Editing a minibinder against a Roadblock/LAMTOR2 domain protein

The target is a Roadblock/LAMTOR2 domain-containing protein from Chloroflexota.

Target sequence: MGMKDILASAIENVPGVKLAGVVGTDGLGVEMLLNDVDANFSKDVAEVELGGLAAAAAGAASRLKAGQVRDVAVETDNATYLASQIIPGYFAVLAVNGGGNLGRARFALKQLVVKLQDTL

Starting binder: MTERQARLMLRLFGHRVERHGHAEPDAEPRTVLVVDDDGRLVEVIIRLRLTPETERLVEEAVRIVLQ

Every structure here is a computer model, and every effect on binding is predicted from those models, not measured.

1. What do the binder edits L8->E and T51->I do? L8, in the first helix, rests against target I87, Q117 and L120, while loop residue T51 grazes target D26. Result: predicted affinity is far lower, so the starting binder remains the parent sequence, the best design so far. No reliable pose emerges, plausibly because glutamate brings charge into a greasy patch.

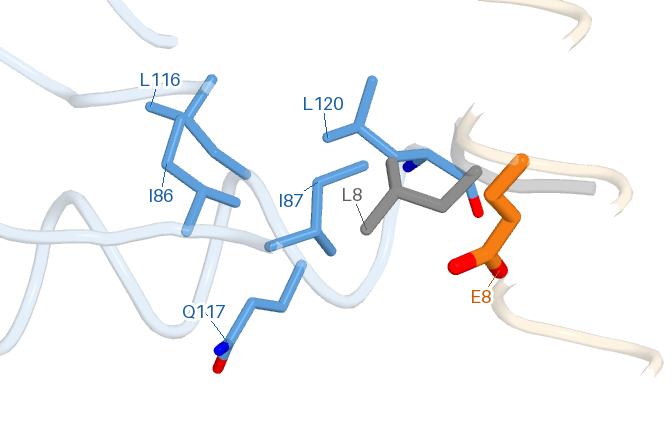
L8->E near target I87, Q117 and L120, with the old side chain gray, the new one orange and target residues blue. Throughout, dashed lines are the polar contacts of just the one model drawn; the text goes by what most predictions agree on, which may be fewer bonds.

2. How about L12->R with R16->Y, in the same helix? L12 touches target M3, I87 and Y90. R16 forms a salt bridge with target D26, lies against target L28 and hydrogen-bonds to target Y90. Result: the mutant scores far below the parent sequence. Its placement is uncertain, but burying arginine at position 12 is a likely cost.

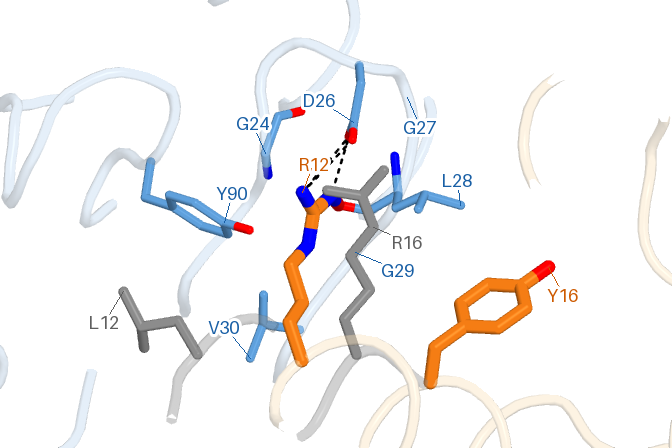
L12->R and R16->Y beside target D26, L28, V30 and Y90.

3. What if R16->Y comes with L57->Q instead? R16 contacts target D26, L28 and Y90, and L57, in the second helix, meets target P88. Result: the pair is predicted to be very damaging. The model cannot settle on a pose. Tyrosine may fit poorly, or glutamine may spoil a nonpolar contact.

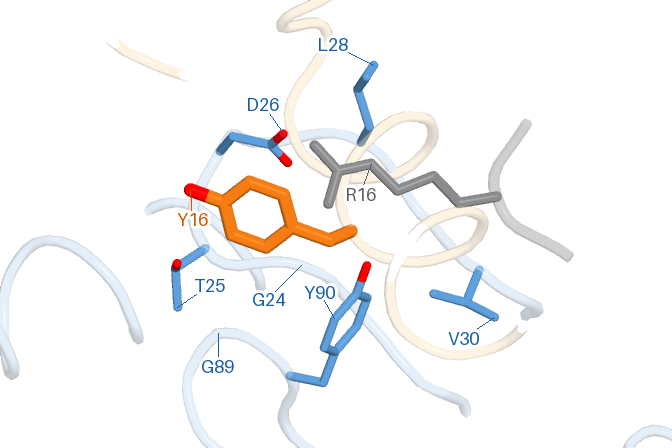
R16->Y overlaid on the earlier design's pose, near target D26, L28 and Y90.

4. What happens with M9->Y and I45->T? M9, in the first helix, lies against target I87 and Y90, while strand residue I45 has no lasting target contact. Result: this mutant is expected to be a stronger binder and becomes the parent sequence. Y9 keeps the same partners. Its ring may cover them better, though the two edits' effects cannot be separated.

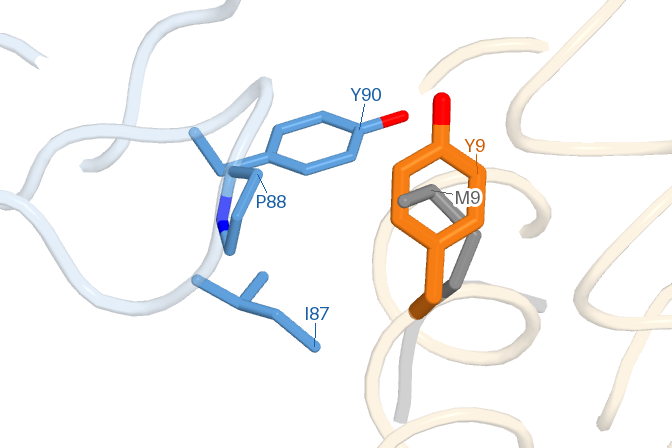
M9->Y beside target I87, P88 and Y90.

5. How do L8->R and L66->R fare? L8 sits against target I87, Q117 and L120, whereas L66, in the second helix, has no regular target partner. Result: predicted affinity is much lower. There is no dependable pose, but losing the interface leucine seems the likelier cause.

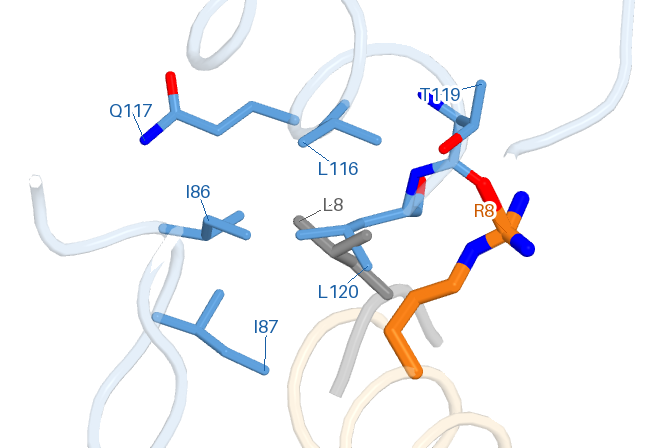
L8->R among target I87, Q117 and L120.

6. What about Y9->D, R11->F, F13->Y and H20->S together? Along the first helix, Y9 touches target I87 and Y90, R11 touches target L120, and F13 makes a backbone hydrogen bond to target Y90. H20 meets target L28 and hydrogen-bonds to the backbone of target G29. Result: the set is predicted to be highly damaging. The binding geometry is unresolved, and aspartate against a hydrophobic surface is just one suspect.

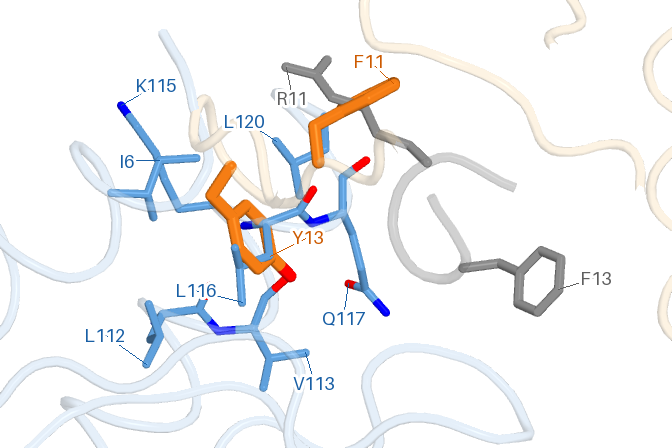
F13->Y and R11->F overlaid on the earlier design's pose, with target L116, Q117 and L120.

7. What follows from L8->V, L12->Y and T54->K? L8 contacts target I87, Q117 and L120, and L12 now contacts target I86 and Y90. T54, in the second helix, brushes target D26. Result: the mutant is expected to be a much weaker binder. No clear pose is found. Shrinking one leucine and enlarging the other may upset a close fit.

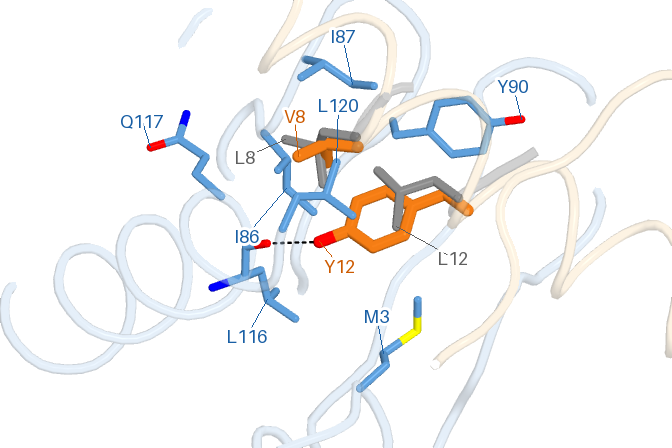
L12->Y and L8->V near target I86, I87, Y90 and L120.

8. What does pairing L8->R with H15->R do? L8 covers target I87, Q117 and L120, and H15, two turns along, covers target M3 and V30. Result: it scores far below the parent sequence. R8 hydrogen-bonds to the target backbone at Q117 and L120 and still leans on the latter, but leaves target I87. R15 keeps only target V30. R4 loses its bonds to the target backbone, and R11 loses target L120. New contacts from binder L12, R19 and T51 apparently cannot compensate.

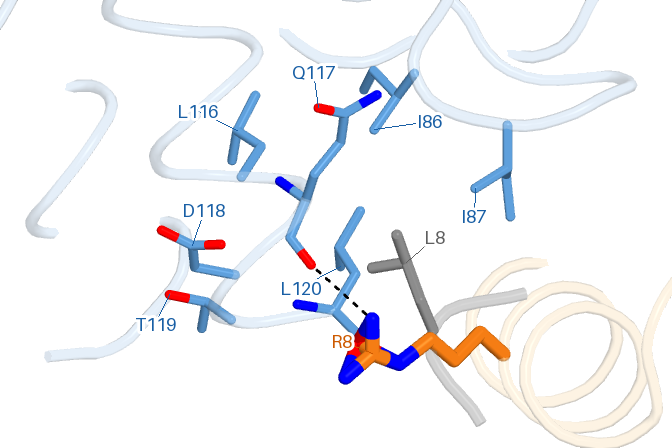
L8->R beside target I87, Q117, D118 and L120.

9. How does the helix respond to L8->P and R11->M? Both original residues touch target L120, and L8 also reaches target I87 and Q117. Result: predicted affinity is far lower. The complex cannot be modelled with confidence. Proline lacks a backbone NH and probably distorts the helix.

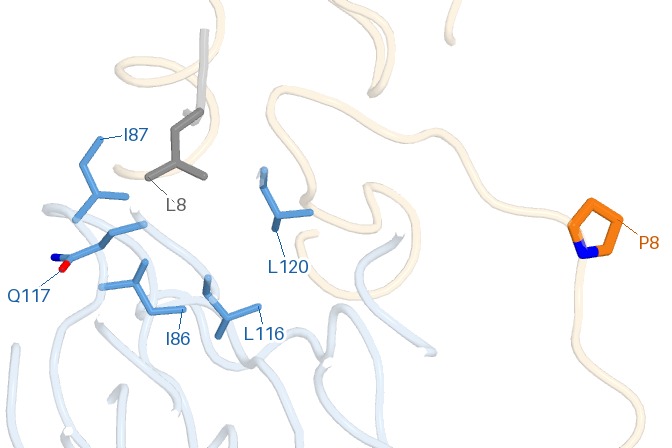
L8->P overlaid on the earlier design's pose, near target I87, Q117 and L120.

10. What if V58->L joins L8->R and H15->R? V58, in the second helix, has no stable target contact. L8 meets target I87, Q117 and L120, and H15 meets target M3 and V30. Result: the trio is predicted to be strongly damaging. Its pose is uncertain, and arginine at position 8 is again a likely burden.

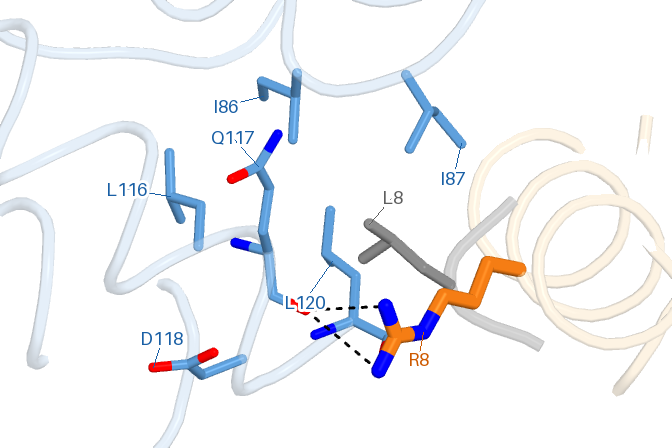
L8->R with target I86, I87, L116 and L120.

11. And R4->E alongside L8->R and H15->R? Besides the L8 and H15 contacts just described, this involves R4, which hydrogen-bonds to the backbone of target Q117 and D118 and rests on the latter. Result: the mutant scores far below the parent sequence. No trustworthy pose appears. Glutamate cannot donate arginine's hydrogen bonds, but the other two edits already score poorly without it.

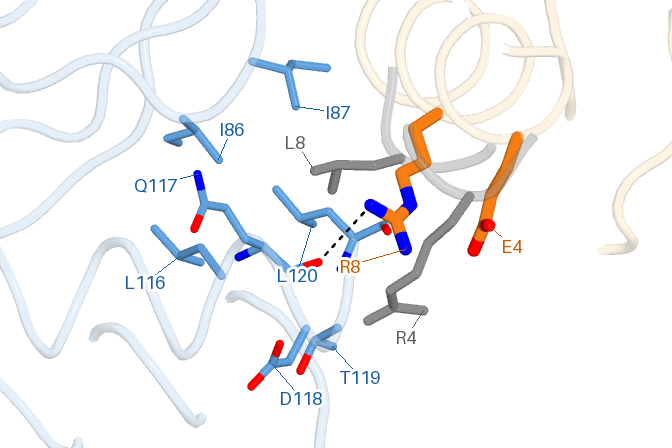
L8->R and R4->E near target Q117, D118 and L120.

12. What comes of swapping rings with Y9->F and H15->Y? Y9 lies on target I87 and Y90, and H15 on target M3 and V30. Result: a much weaker binder is expected. Without a reliable pose, the contacts cannot say whether the lost hydroxyl or the larger ring at position 15 matters more.

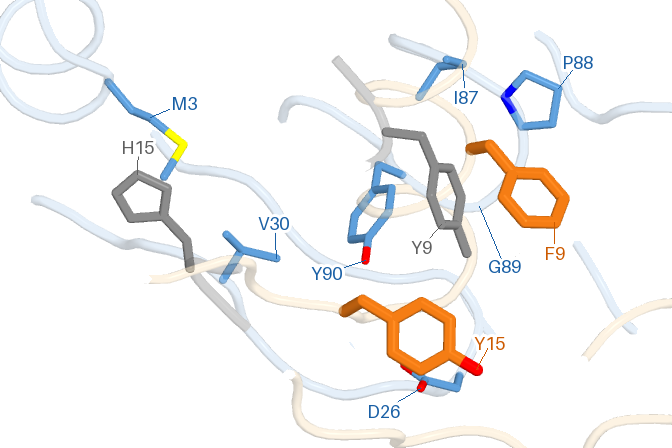
Y9->F and H15->Y overlaid on the earlier design's pose, with target M3, V30, I87 and Y90.

13. How do Q5->H and L57->H compare with the parent sequence? Q5, early in the first helix, touches target I87, while L57 now only skims target P88. Result: predicted affinity is lower. Both histidines keep those contacts, leaving the drop unexplained.

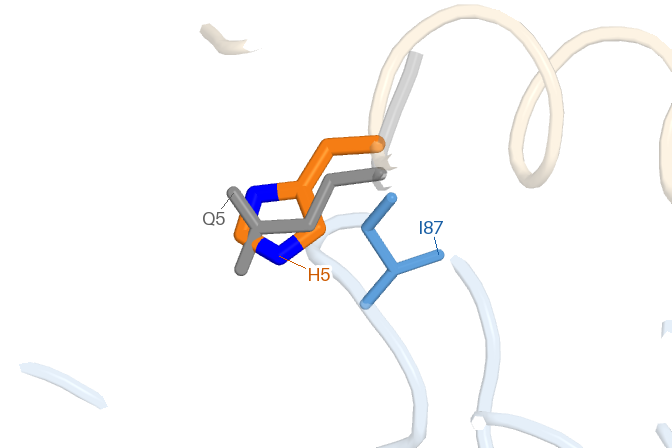
Q5->H beside target I87.

14. What is the effect of H15->D with L48->V? H15 contacts target M3 and V30, and loop residue L48 contacts target L28. Result: the edits are predicted to be very damaging. The binder's placement is unclear. Aspartate may suit these nonpolar neighbors poorly, and valine may fall short of its partner.

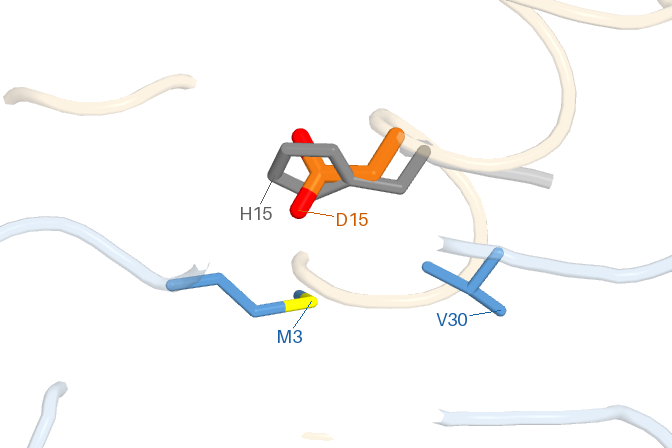
H15->D near target M3 and V30.

15. What about R16->L, L33->P and L66->R? R16 makes a salt bridge with target D26 and touches target L28. Neither strand residue L33 nor helix residue L66 consistently reaches the target. Result: predicted affinity is much higher, and all three edits enter the parent sequence. L16 gives up the salt bridge and nestles against target L28, V30 and Y90. This hydrophobic fit is the likeliest explanation, although no mutant isolates it.

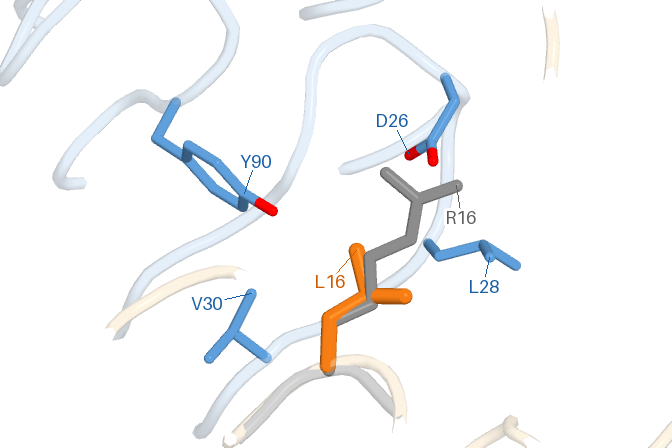
R16->L among target D26, L28, V30 and Y90.

16. How do R4->K, L12->E and H15->Y play out? R4 hydrogen-bonds to the backbone of target Q117 and D118, L12 now touches target Y90, and H15 touches target M3. Result: the mutant scores far below the parent sequence. No convincing pose forms. A charge at position 12 may again be costly, though the other edits could contribute.

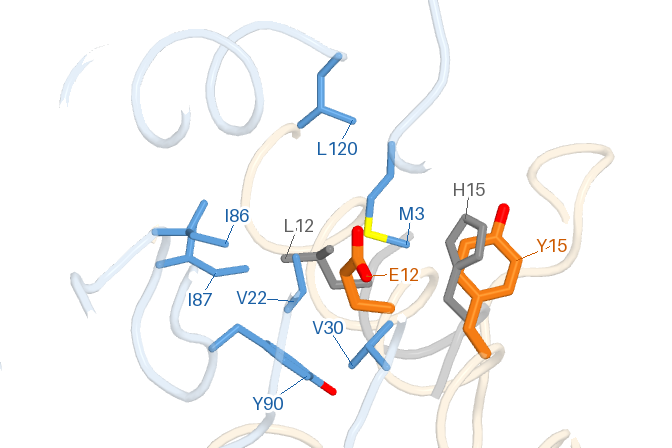
L12->E and H15->Y near target M3, V30 and Y90.

17. What do H15->K, E18->A, V44->R and V58->A bring? H15 rests on target M3, while helix residues E18 and A58's predecessor V58, like strand residue V44, lack steady target partners. Result: the set is predicted to be advantageous and is carried forward. K15 reaches target M3 and V30, perhaps using its flexible hydrocarbon stem. Binder L48, T51 and L57 gain contacts with target L28, D26 and P88, respectively, so the benefit may reflect a broader settling of the binder.

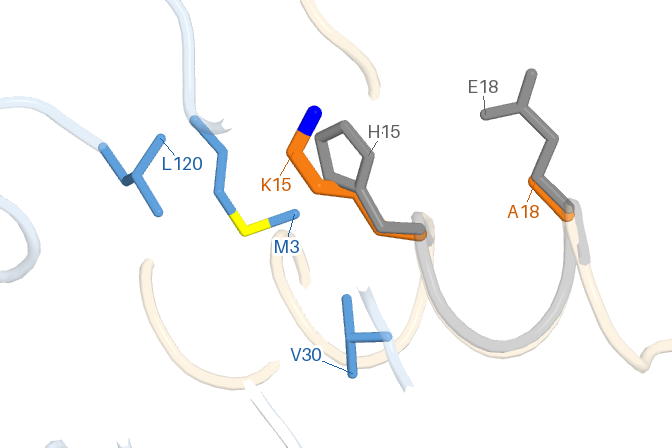
H15->K and E18->A with target M3, V30 and L120.

18. What happens with Q5->E, Y9->Q, L16->R and T51->S? Q5 touches target I87, Y9 touches target I87 and Y90, L16 covers target L28, V30 and Y90, and T51 meets target D26. Result: the mutant is expected to be a far weaker binder. E5 and Q9 keep target I87, but Q9 trades target Y90 for a hydrogen bond to the backbone of target P88, and S51 only grazes target D26. R16 retains leucine's partners and restores the salt bridge. R4 gains a salt bridge to target D118, and T54 a hydrogen bond to target D26. These polar gains may not repay the lost packing and the cost of burying charge.

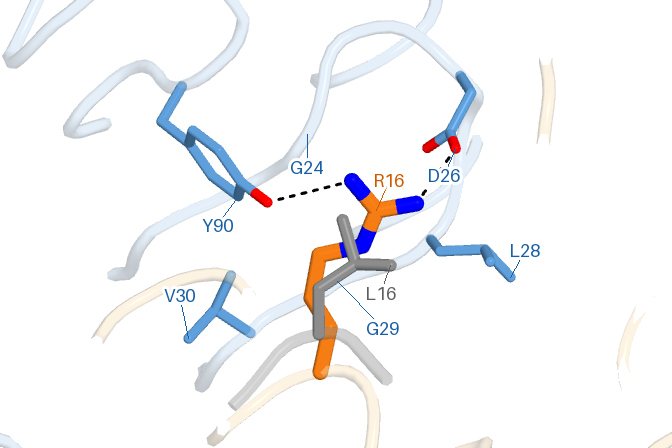
L16->R beside target D26, L28, V30 and Y90.

The best design overall is mutant 17, with predicted affinity far higher than the start. It carries M9->Y, H15->K, R16->L, E18->A, L33->P, V44->R, I45->T, V58->A and L66->R.

Final binder: MTERQARLYLRLFGKLVARHGHAEPDAEPRTVPVVDDDGRLVERTIRLRLTPETERLAEEAVRIVRQ

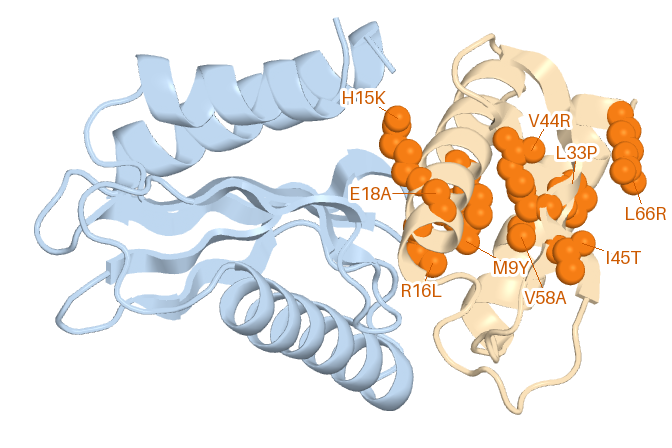
The final complex, with the target pale blue, the binder pale orange and side chains that differ from the start as orange spheres.

The predictions favor a binder helix that lays a hydrophobic face across the target. They prefer leucine at position 8 against target I87 and L120, tyrosine at 9 against target I87 and Y90, leucine at 12 against target Y90, and leucine at 16 against target L28, V30 and Y90. Lysine at 15 appears to suit target M3 and V30.

Polar residues frame that face in the best model. R4 and H20 hydrogen-bond to the target backbone, and R19 pairs with target E47. Beyond this helix, binder L48, T51 and L57 add supporting contacts.

The predictions disfavor charge or a changed shape at positions 8 and 12, aspartate or glutamine at 9, aspartate at 15, and tyrosine at 15 or 16. Since every mutant combines edits, these preferences are inferences, but together they favor well-fitted nonpolar contacts over extra salt bridges.